Client: The target is a PRD domain-containing protein from Streptobacillus: MENLKMRVDILKQAGVIDENISSNVLKVIDMFKDKYNISLNEENGSMLVTHLTMMLKRMRDGESINPLESEELEELKTFTVYENAKDIYSKIEESINQKIDENEHGFMMTHLVTLLGGN

The starting binder is this nanobody: QVQLQESGGGSVQPGGSLTLSCAASGYTDDIFLMGWFRQAPGKENEGVAAIVFDDGRRTYADSVKGRFTISRDNAKDTVYLRMNSLKPEDTAIYYCASLLENKRSGDLSLYWGQGTQVTVSS

Computed backbone of the complex, before any changes:
């Protein structure tokens, strides 16, 4: 937890993100614990939390990335945890009170499937 | 493998100066940000200074503003922390940190150096 908060704090101190973004990231971390009993830490959550933070920054700034390739997205859907990841994705949107841009969807789902042990 | 190599630490009297350097190597992603953190005994890590590579924006902790300067070598992935007017309170292990960005996925990866000791005492 301390190292995850430190990653967000680095980006905020450097002026890359603002208080609104950092607050929303912390809400999502709390949501994982409160709704799914998943305690995010450096081992399981570092890449997810950092990606979420930069995704929110991109969305604030009107920046986009090229979406995950269609074949990669279809492969992701074959994991048994995919439906659980979809539920979490919706709860993330609820926690931050905004929709995630379409071009961000596949990358966020990849992180969520990975978190859930998608083998 | 990504490596961050710090150098320039040491002991100095109050009011003295030191310059730390950090060289990044072994990376394939783009460097988004490099900066310095410090940890004094019994304290949590404190961000000291950072530079964003895209726009050159620099930030400093309030405790070091006006005394420390972060800079970057244009030809190398090396950053420097020039520390002037050093105080006993600046005594800490100083860690270089880097955030590397994968432009394809938008992921940032955080890497740390091993740390270099700075001691300010009589």
């Amino acid at each position: 937890m301390e190292n995850l908060k430190m990653r967000v704090d680095i980006l905020k101190q450097a002026g890359v993100i603002d208080e609104n973004i950092s607050s929303n990231v912390l809400k999502v971390i709390d949501m994982f614990k409160d709704k799914y009993n998943i305690s995010l830490n450096e081992e399981n959550g570092s890449m997810l939390v950092t990606h979420l933070t930069m995704m929110l920054k991109r969305m604030r700034d009107g920046e986009s990335i090229n979406p995950l390739e269609s074949e990669e997205l279809e492969e992701l859907k074959t994991f048994t945890v995919y439906e659980n990841a979809k539920d979490i994705y919706s709860k993330i949107e609820e926690s931050i009170n905004q929709k995630i841009d379409e071009n961000e969807h596949g990358f966020m789902m990849t992180h969520l499937v990975t978190l859930l042990g998608g083998n | 493998q990504v490596q961050l190599q710090e150098s320039g630490g040491g002991s100095v009297q109050p009011g003295g100066s030191l310059t730390l350097s950090c060289a990044a190597s072994g990376y394939t992603d783009d460097i988004f940000l490099m900066g310095w953190f410090r940890q004094a005994p019994g304290k949590e890590n404190e961000g000291v200074a950072a530079i964003v590579f895209d726009d050159g924006r620099r930030t400093y902790a309030d405790s070091v503003k006006g005394r420390f300067t972060i800079s970057r070598d244009n030809a190398k992935d090396t950053v420097y922390l020039r520390m002037n007017s050093l105080k006993p309170e600046d005594t800490a292990i100083y860690y270089c940190a880097s955030l590397l960005e994968n432009k394809r996925s938008g992921d940032l990866s955080l890497y740390w150096g091993q740390g270099t000791q700075v001691t300010v005492s009589s």

How does it sit?

Consultant: All structures and binding outcomes here are computed predictions, not measurements. Numbering runs sequentially along each chain, not by an antibody scheme.

In the binder's CDR3, D107 hydrogen-bonds to target H51 and H111, while L99, L108 and L110 cover a helical patch formed by target R7, I10, L11, T50 and M54. CDR1 adds F32, CDR2 meets the backbone of target Q13 and G15, and framework residues F37, N45 and W112 cover target M6 and I10.

Client: Binder T59 touches target Q13 and A14, hydrogen-bonding to the Q13 backbone, and binder L108 rests on target L11, T50 and M54. Is T59Y/L108Y a good or bad idea for binding?

Consultant: Neither, really. Predicted binding holds steady, so the parent, meaning the best design so far, stays. The pose shifts: Y59 reaches target I10 but loses the hydrogen bond, and Y108 leaves target L11. Gains and losses may cancel.

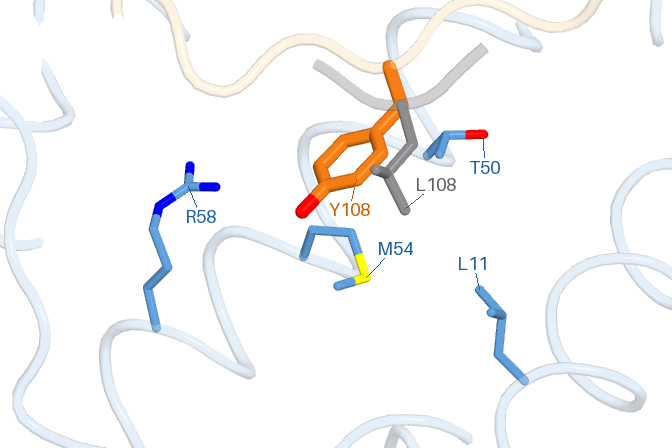
L108Y with target L11, T50, M54 and R58, showing the old side chain in gray, the new in orange and target residues in blue. Each close-up shows one of several predicted models, with close polar atoms joined by dashes; the discussion ignores those that don't recur across predictions.

Client: Binder D107 touches target M47 as well as the two histidines. Is D107F an improvement?

Consultant: No, a large predicted regression, with no reliable pose. Phenylalanine cannot make the carboxylate's hydrogen bonds, which probably anchor the loop.

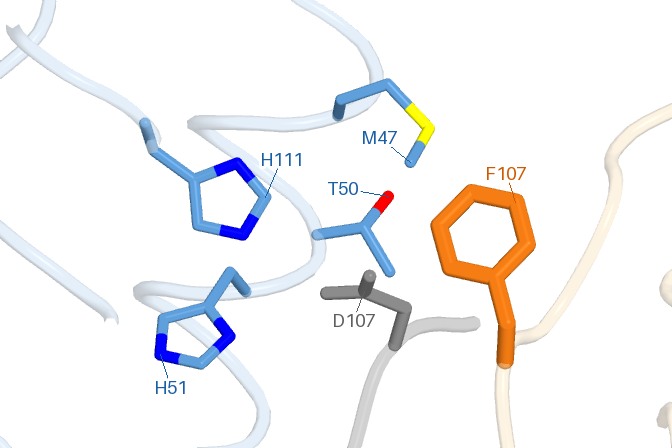
D107F with target M47, T50, H51 and H111.

Client: Binder S109 only grazes target M47. Does S109G bind less or more avidly than the parent?

Consultant: About equally avidly, by prediction. Glycine grazes the same residue, suggesting that the serine hydroxyl contributes little.

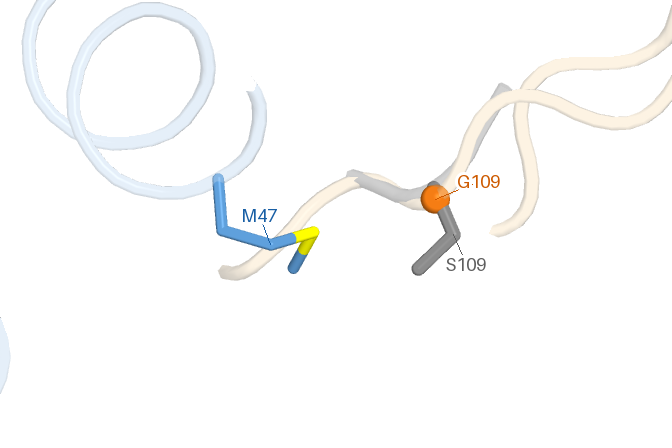
S109G beside target M47.

Client: Binder V52, in CDR2, lightly touches target A14 and V16. Does V52E make the association less stable?

Consultant: Yes, the modelled association becomes less stable. Glutamate keeps those light contacts, while binder T59 moves its hydrogen bond from target Q13 to A14. A charge probably sits poorly beside two nonpolar side chains.

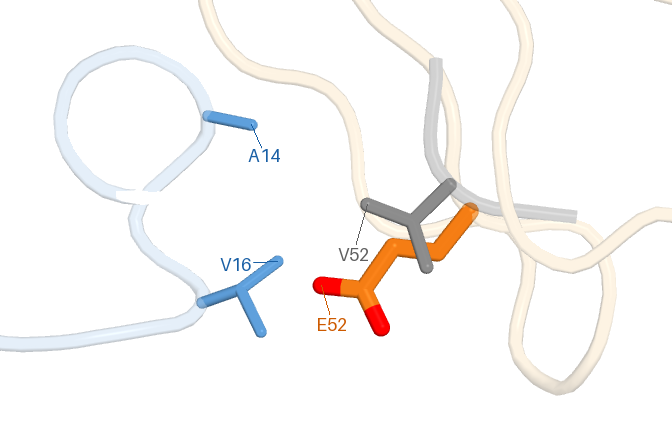
V52E beside target A14 and V16.

Client: Binder F32 lies against target V16 and M54. How would F32Y change the interaction?

Consultant: It likely wouldn't, according to the prediction. Tyrosine keeps both contacts, so the ring seems to do the work and the hydroxyl is tolerated.

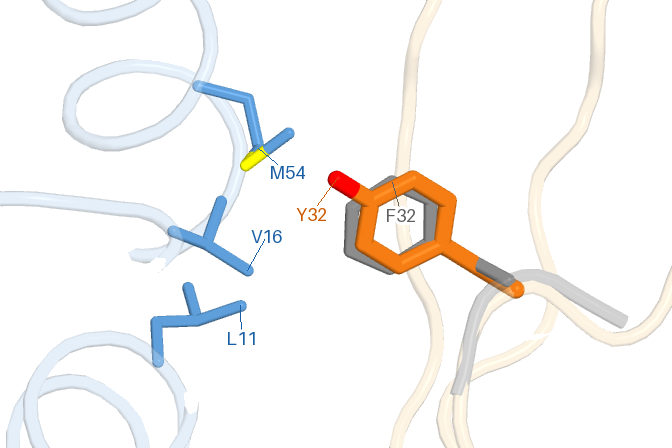
F32Y with target L11, V16 and M54.

Client: Binder R104, in CDR3, forms a salt bridge with target E72. R104I: good idea or bad?

Consultant: Bad idea; predicted binding drops. The bridge disappears, and isoleucine only skims target I65, N66 and F107. The cost need not come from the lost charge, since a branched hydrophobic residue may simply suit this loop poorly.

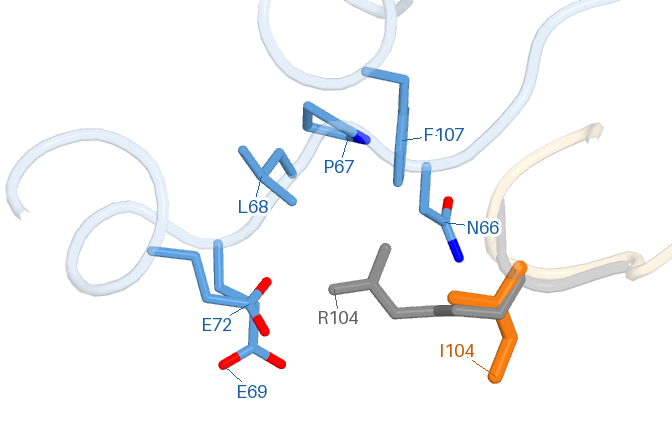
R104I with target N66, E72, F107 and nearby residues.

Client: Besides that bridge, the parent has S105 against target F107, and L110 against target R7 and I10. Does R104G/S105D/L110M improve binding?

Consultant: Yes, a predicted improvement, and it becomes the parent. D105 keeps the contact with target F107, and M110 keeps only target R7. Binder L33 and A50 now meet target A14, and the binder's G106 backbone hydrogen-bonds to target H51. The salt bridge is dispensable here. Glycine may let the loop settle, but no single replacement can take the credit.

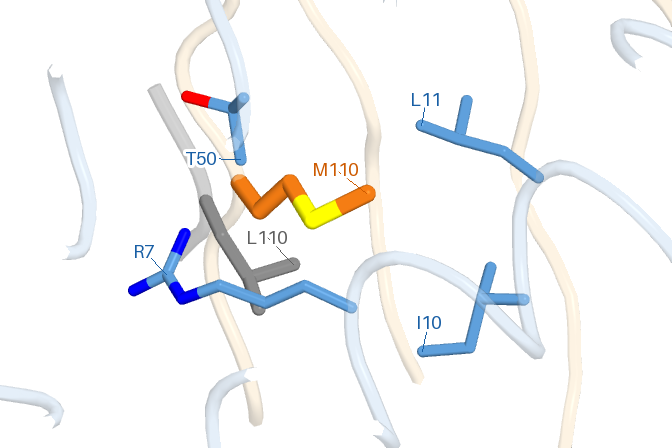
L110M with target R7, I10, L11 and T50.

Client: Binder L99 presses on target L11. Does the L99V variant bind less or more avidly?

Consultant: More avidly, by prediction, so it is the new parent. Valine only brushes target I10 and L11, and binder G106 loses its backbone hydrogen bond to target R58. The contacts don't explain this gain.

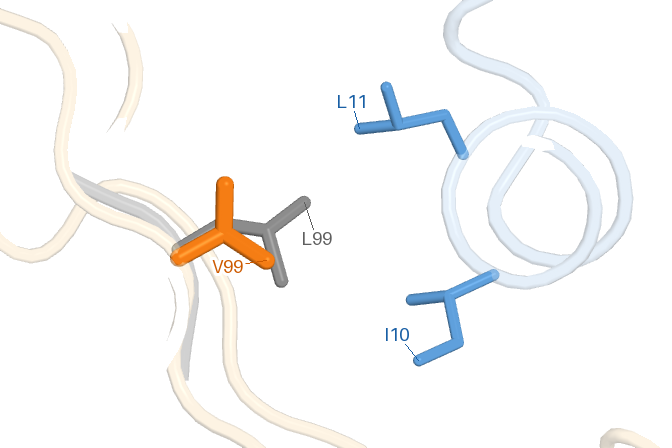
L99V beside target I10 and L11.

Client: Binder L33, in CDR1, touches target A14, G104 skims target N66 and F107, and D105 rests on that same F107. Does L33Y/G104R/D105T destabilize the association?

Consultant: Yes, it is predicted to be far less stable. Y33 covers target I10 and A14, and T105 keeps target F107, but R104 forms no salt bridge and binder L108 loses its packing against target T50. Replacing glycine may disturb CDR3, though this variant can't separate the three effects.

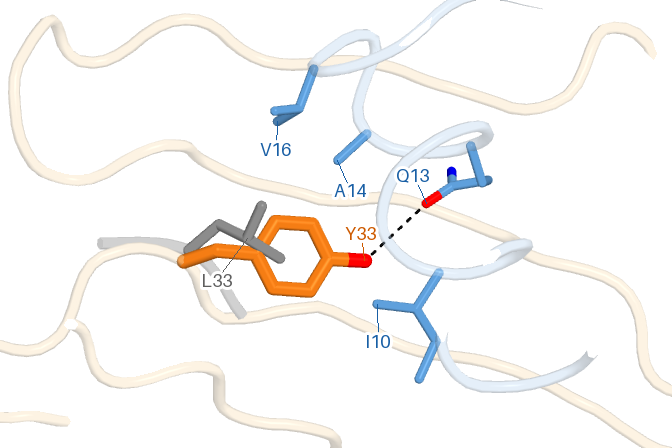
L33Y with target I10, Q13, A14 and V16.

Client: Binder E101, in CDR3, has only marginal contact with target M54 and R58. How would E101T change the interaction?

Consultant: It would be expected to weaken it greatly. Threonine makes no lasting target contact, binder G106 loses its bond to target H51, and binder D107 comes off target M47. The glutamate may support the loop's shape, or offer a favorable charge near target R58.

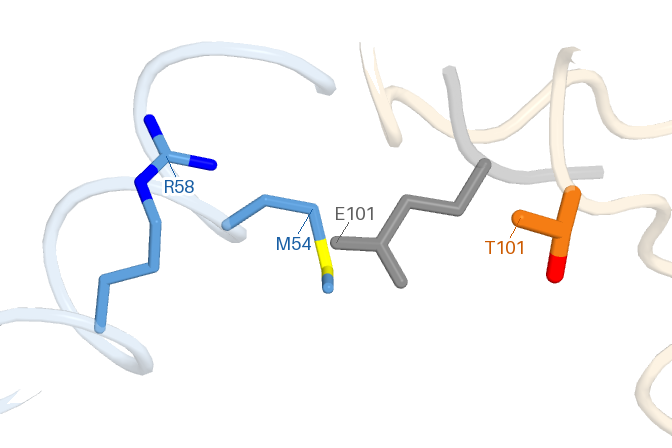
E101T with target M54 and R58.

Client: In this parent, F32 touches target V16, D107 retains its starting contacts, and L108 covers target L11, T50 and M54, with a backbone hydrogen bond to T50. Is F32N/D107E/L108I a good idea?

Consultant: A bad one; predicted binding drops sharply, and no dependable pose emerges. Losing a ring, lengthening the acid and moving a branch point could each spoil the fit.

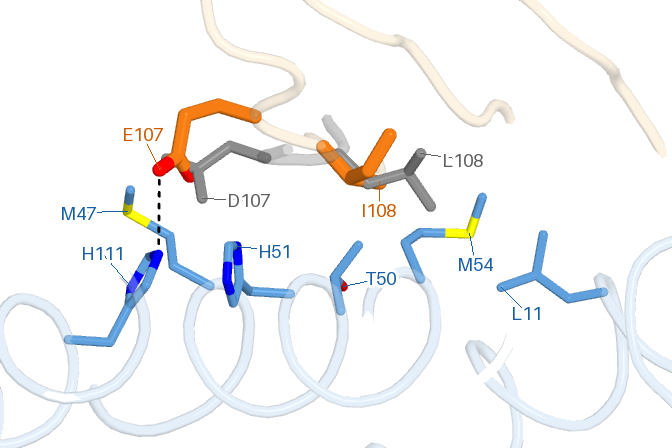
L108I and D107E with target L11, M47, T50, H51, M54 and H111.

Client: Binder V99 brushes target I10 and L11, and D105 sits on target F107. Does V99Y/D105T represent an improvement?

Consultant: Yes, a computed improvement, and both replacements carry forward. Y99 lies against target I10, L11 and T50 and hydrogen-bonds to the backbone of target R7, while T105 keeps target F107. Tyrosine plausibly fills the space between helices and adds a polar anchor, though its effect isn't isolated.

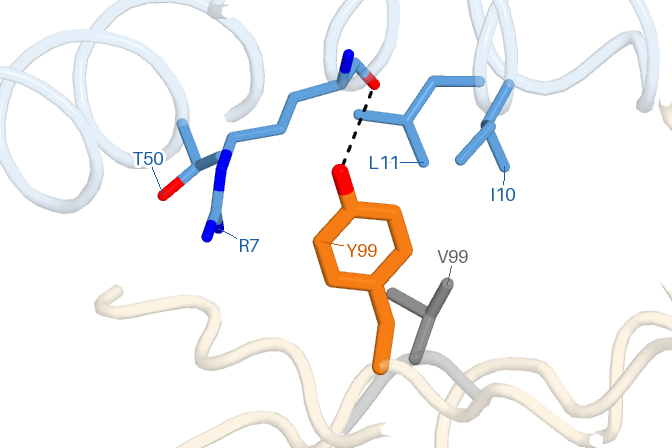
V99Y with target R7, I10, L11 and T50.

Client: Alongside those Y99 contacts, binder R57 hydrogen-bonds to the backbone of target A14 and G15, and M110 now touches target R7 and I10. Does R57D/Y99V/M110L bind less or more avidly?

Consultant: Far less avidly, the prediction says, with no trustworthy pose. Aspartate cannot donate hydrogen bonds as arginine does, and valine lacks tyrosine's reach. Either could contribute, as could the change at 110.

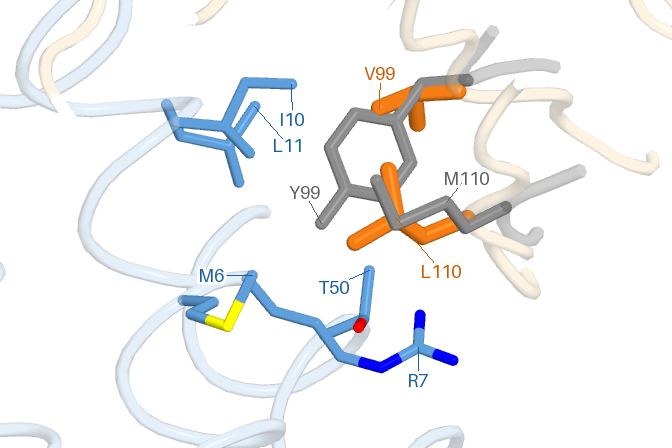
Y99V and M110L with target M6, R7, I10, L11 and T50.

Client: Binder L33 now just grazes target I10 and A14, as G104 does target N66 and F107. Does L33P/G104L make the association less stable?

Consultant: Yes, much less stable in the model. P33 has no steady contact, and L104 still only grazes. The pose shifts, pulling binder F32 off target V16 and M54 and breaking binder R57's bond to target G15. Proline may distort CDR1, and leucine may restrict CDR3.

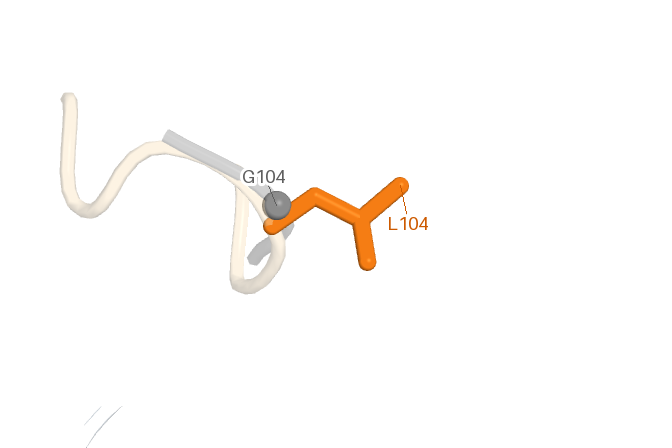
G104L, with no target residue near enough to be drawn.

Client: The parent's F32 rests on target V16 and M54, and G104 has those same faint contacts. How would F32L/G104P change the interaction?

Consultant: It would weaken it, by prediction. L32 merely skims target L11, V16 and M54, P104 adds no contact, and binder Y99 loses target T50. Leucine may fill the site less well than a ring, or proline may stiffen the loop unfavorably.

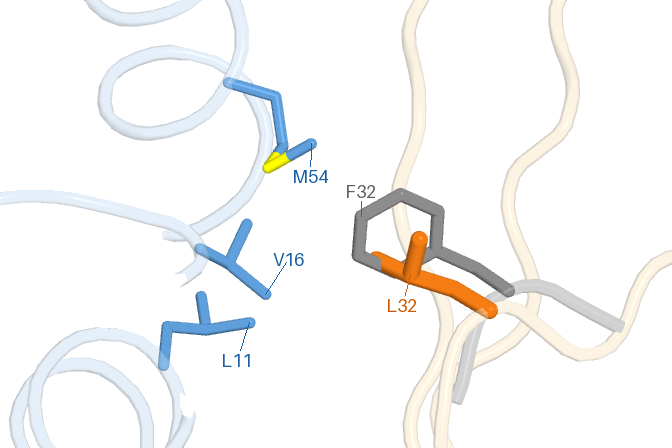
F32L with target L11, V16 and M54.

Client: Binder D107 and S109 both lean on target M47, with D107 still bonded to target H51 and H111. D107A/S109T: good idea or bad?

Consultant: Bad idea; computed binding falls steeply, leaving the pose uncertain. Threonine's part is unknown, but alanine removes the carboxylate, and the result echoes the other variants lacking D107.

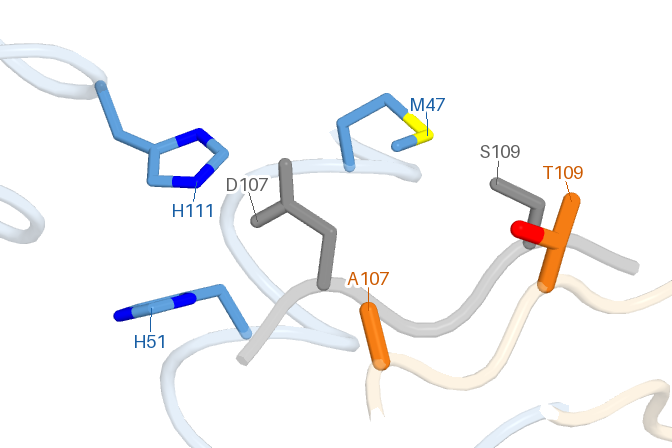
D107A and S109T with target M47, H51 and H111.

Client: Binder L33 still hardly reaches target I10 and A14. Is L33Y alone an improvement?

Consultant: Yes, a predicted improvement, and it becomes the parent. Y33 settles against both residues, probably because its ring spans the gap, and binder V52 closes on target V16. The earlier loss with L33Y/G104R/D105T may therefore reflect G104R or the different parent.

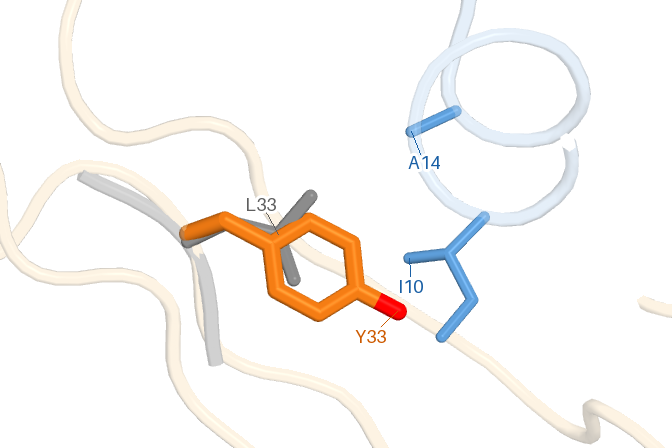
L33Y beside target I10 and A14.

Client: Which design is best overall?

Consultant: That one, carrying L33Y/L99Y/R104G/S105T/L110M relative to the start. It is predicted to bind far better, with a confidently modelled interface: QVQLQESGGGSVQPGGSLTLSCAASGYTDDIFYMGWFRQAPGKENEGVAAIVFDDGRRTYADSVKGRFTISRDNAKDTVYLRMNSLKPEDTAIYYCASYLENKGTGDLSMYWGQGTQVTVSS

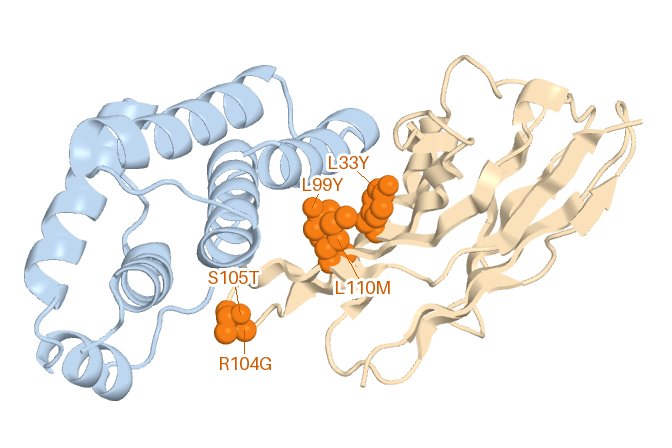
The final complex, with the target in pale blue, the binder in pale orange and side chains that differ from the start as orange spheres.

Client: What does this target want from a binder?

Consultant: The predictions favor a polar anchor beside broad hydrophobic packing. The anchor is binder D107, bonded to target H51 and H111. For packing, they favor an aromatic ring at binder 32 against target V16 and M54, tyrosine at 33 over target I10 and A14, and tyrosine at 99 among target I10, L11 and T50. Binder L108 and M110 extend that surface, while binder R57 holds the backbone of target G15. Glycine looks best at 104, although it, Y99, T105 and M110 all entered in combinations.

The predictions argue against replacing binder D107, putting an acid at 52, or placing bulky or rigid residues at 104. They also favor keeping binder E101, which seems to matter despite scarcely touching the target.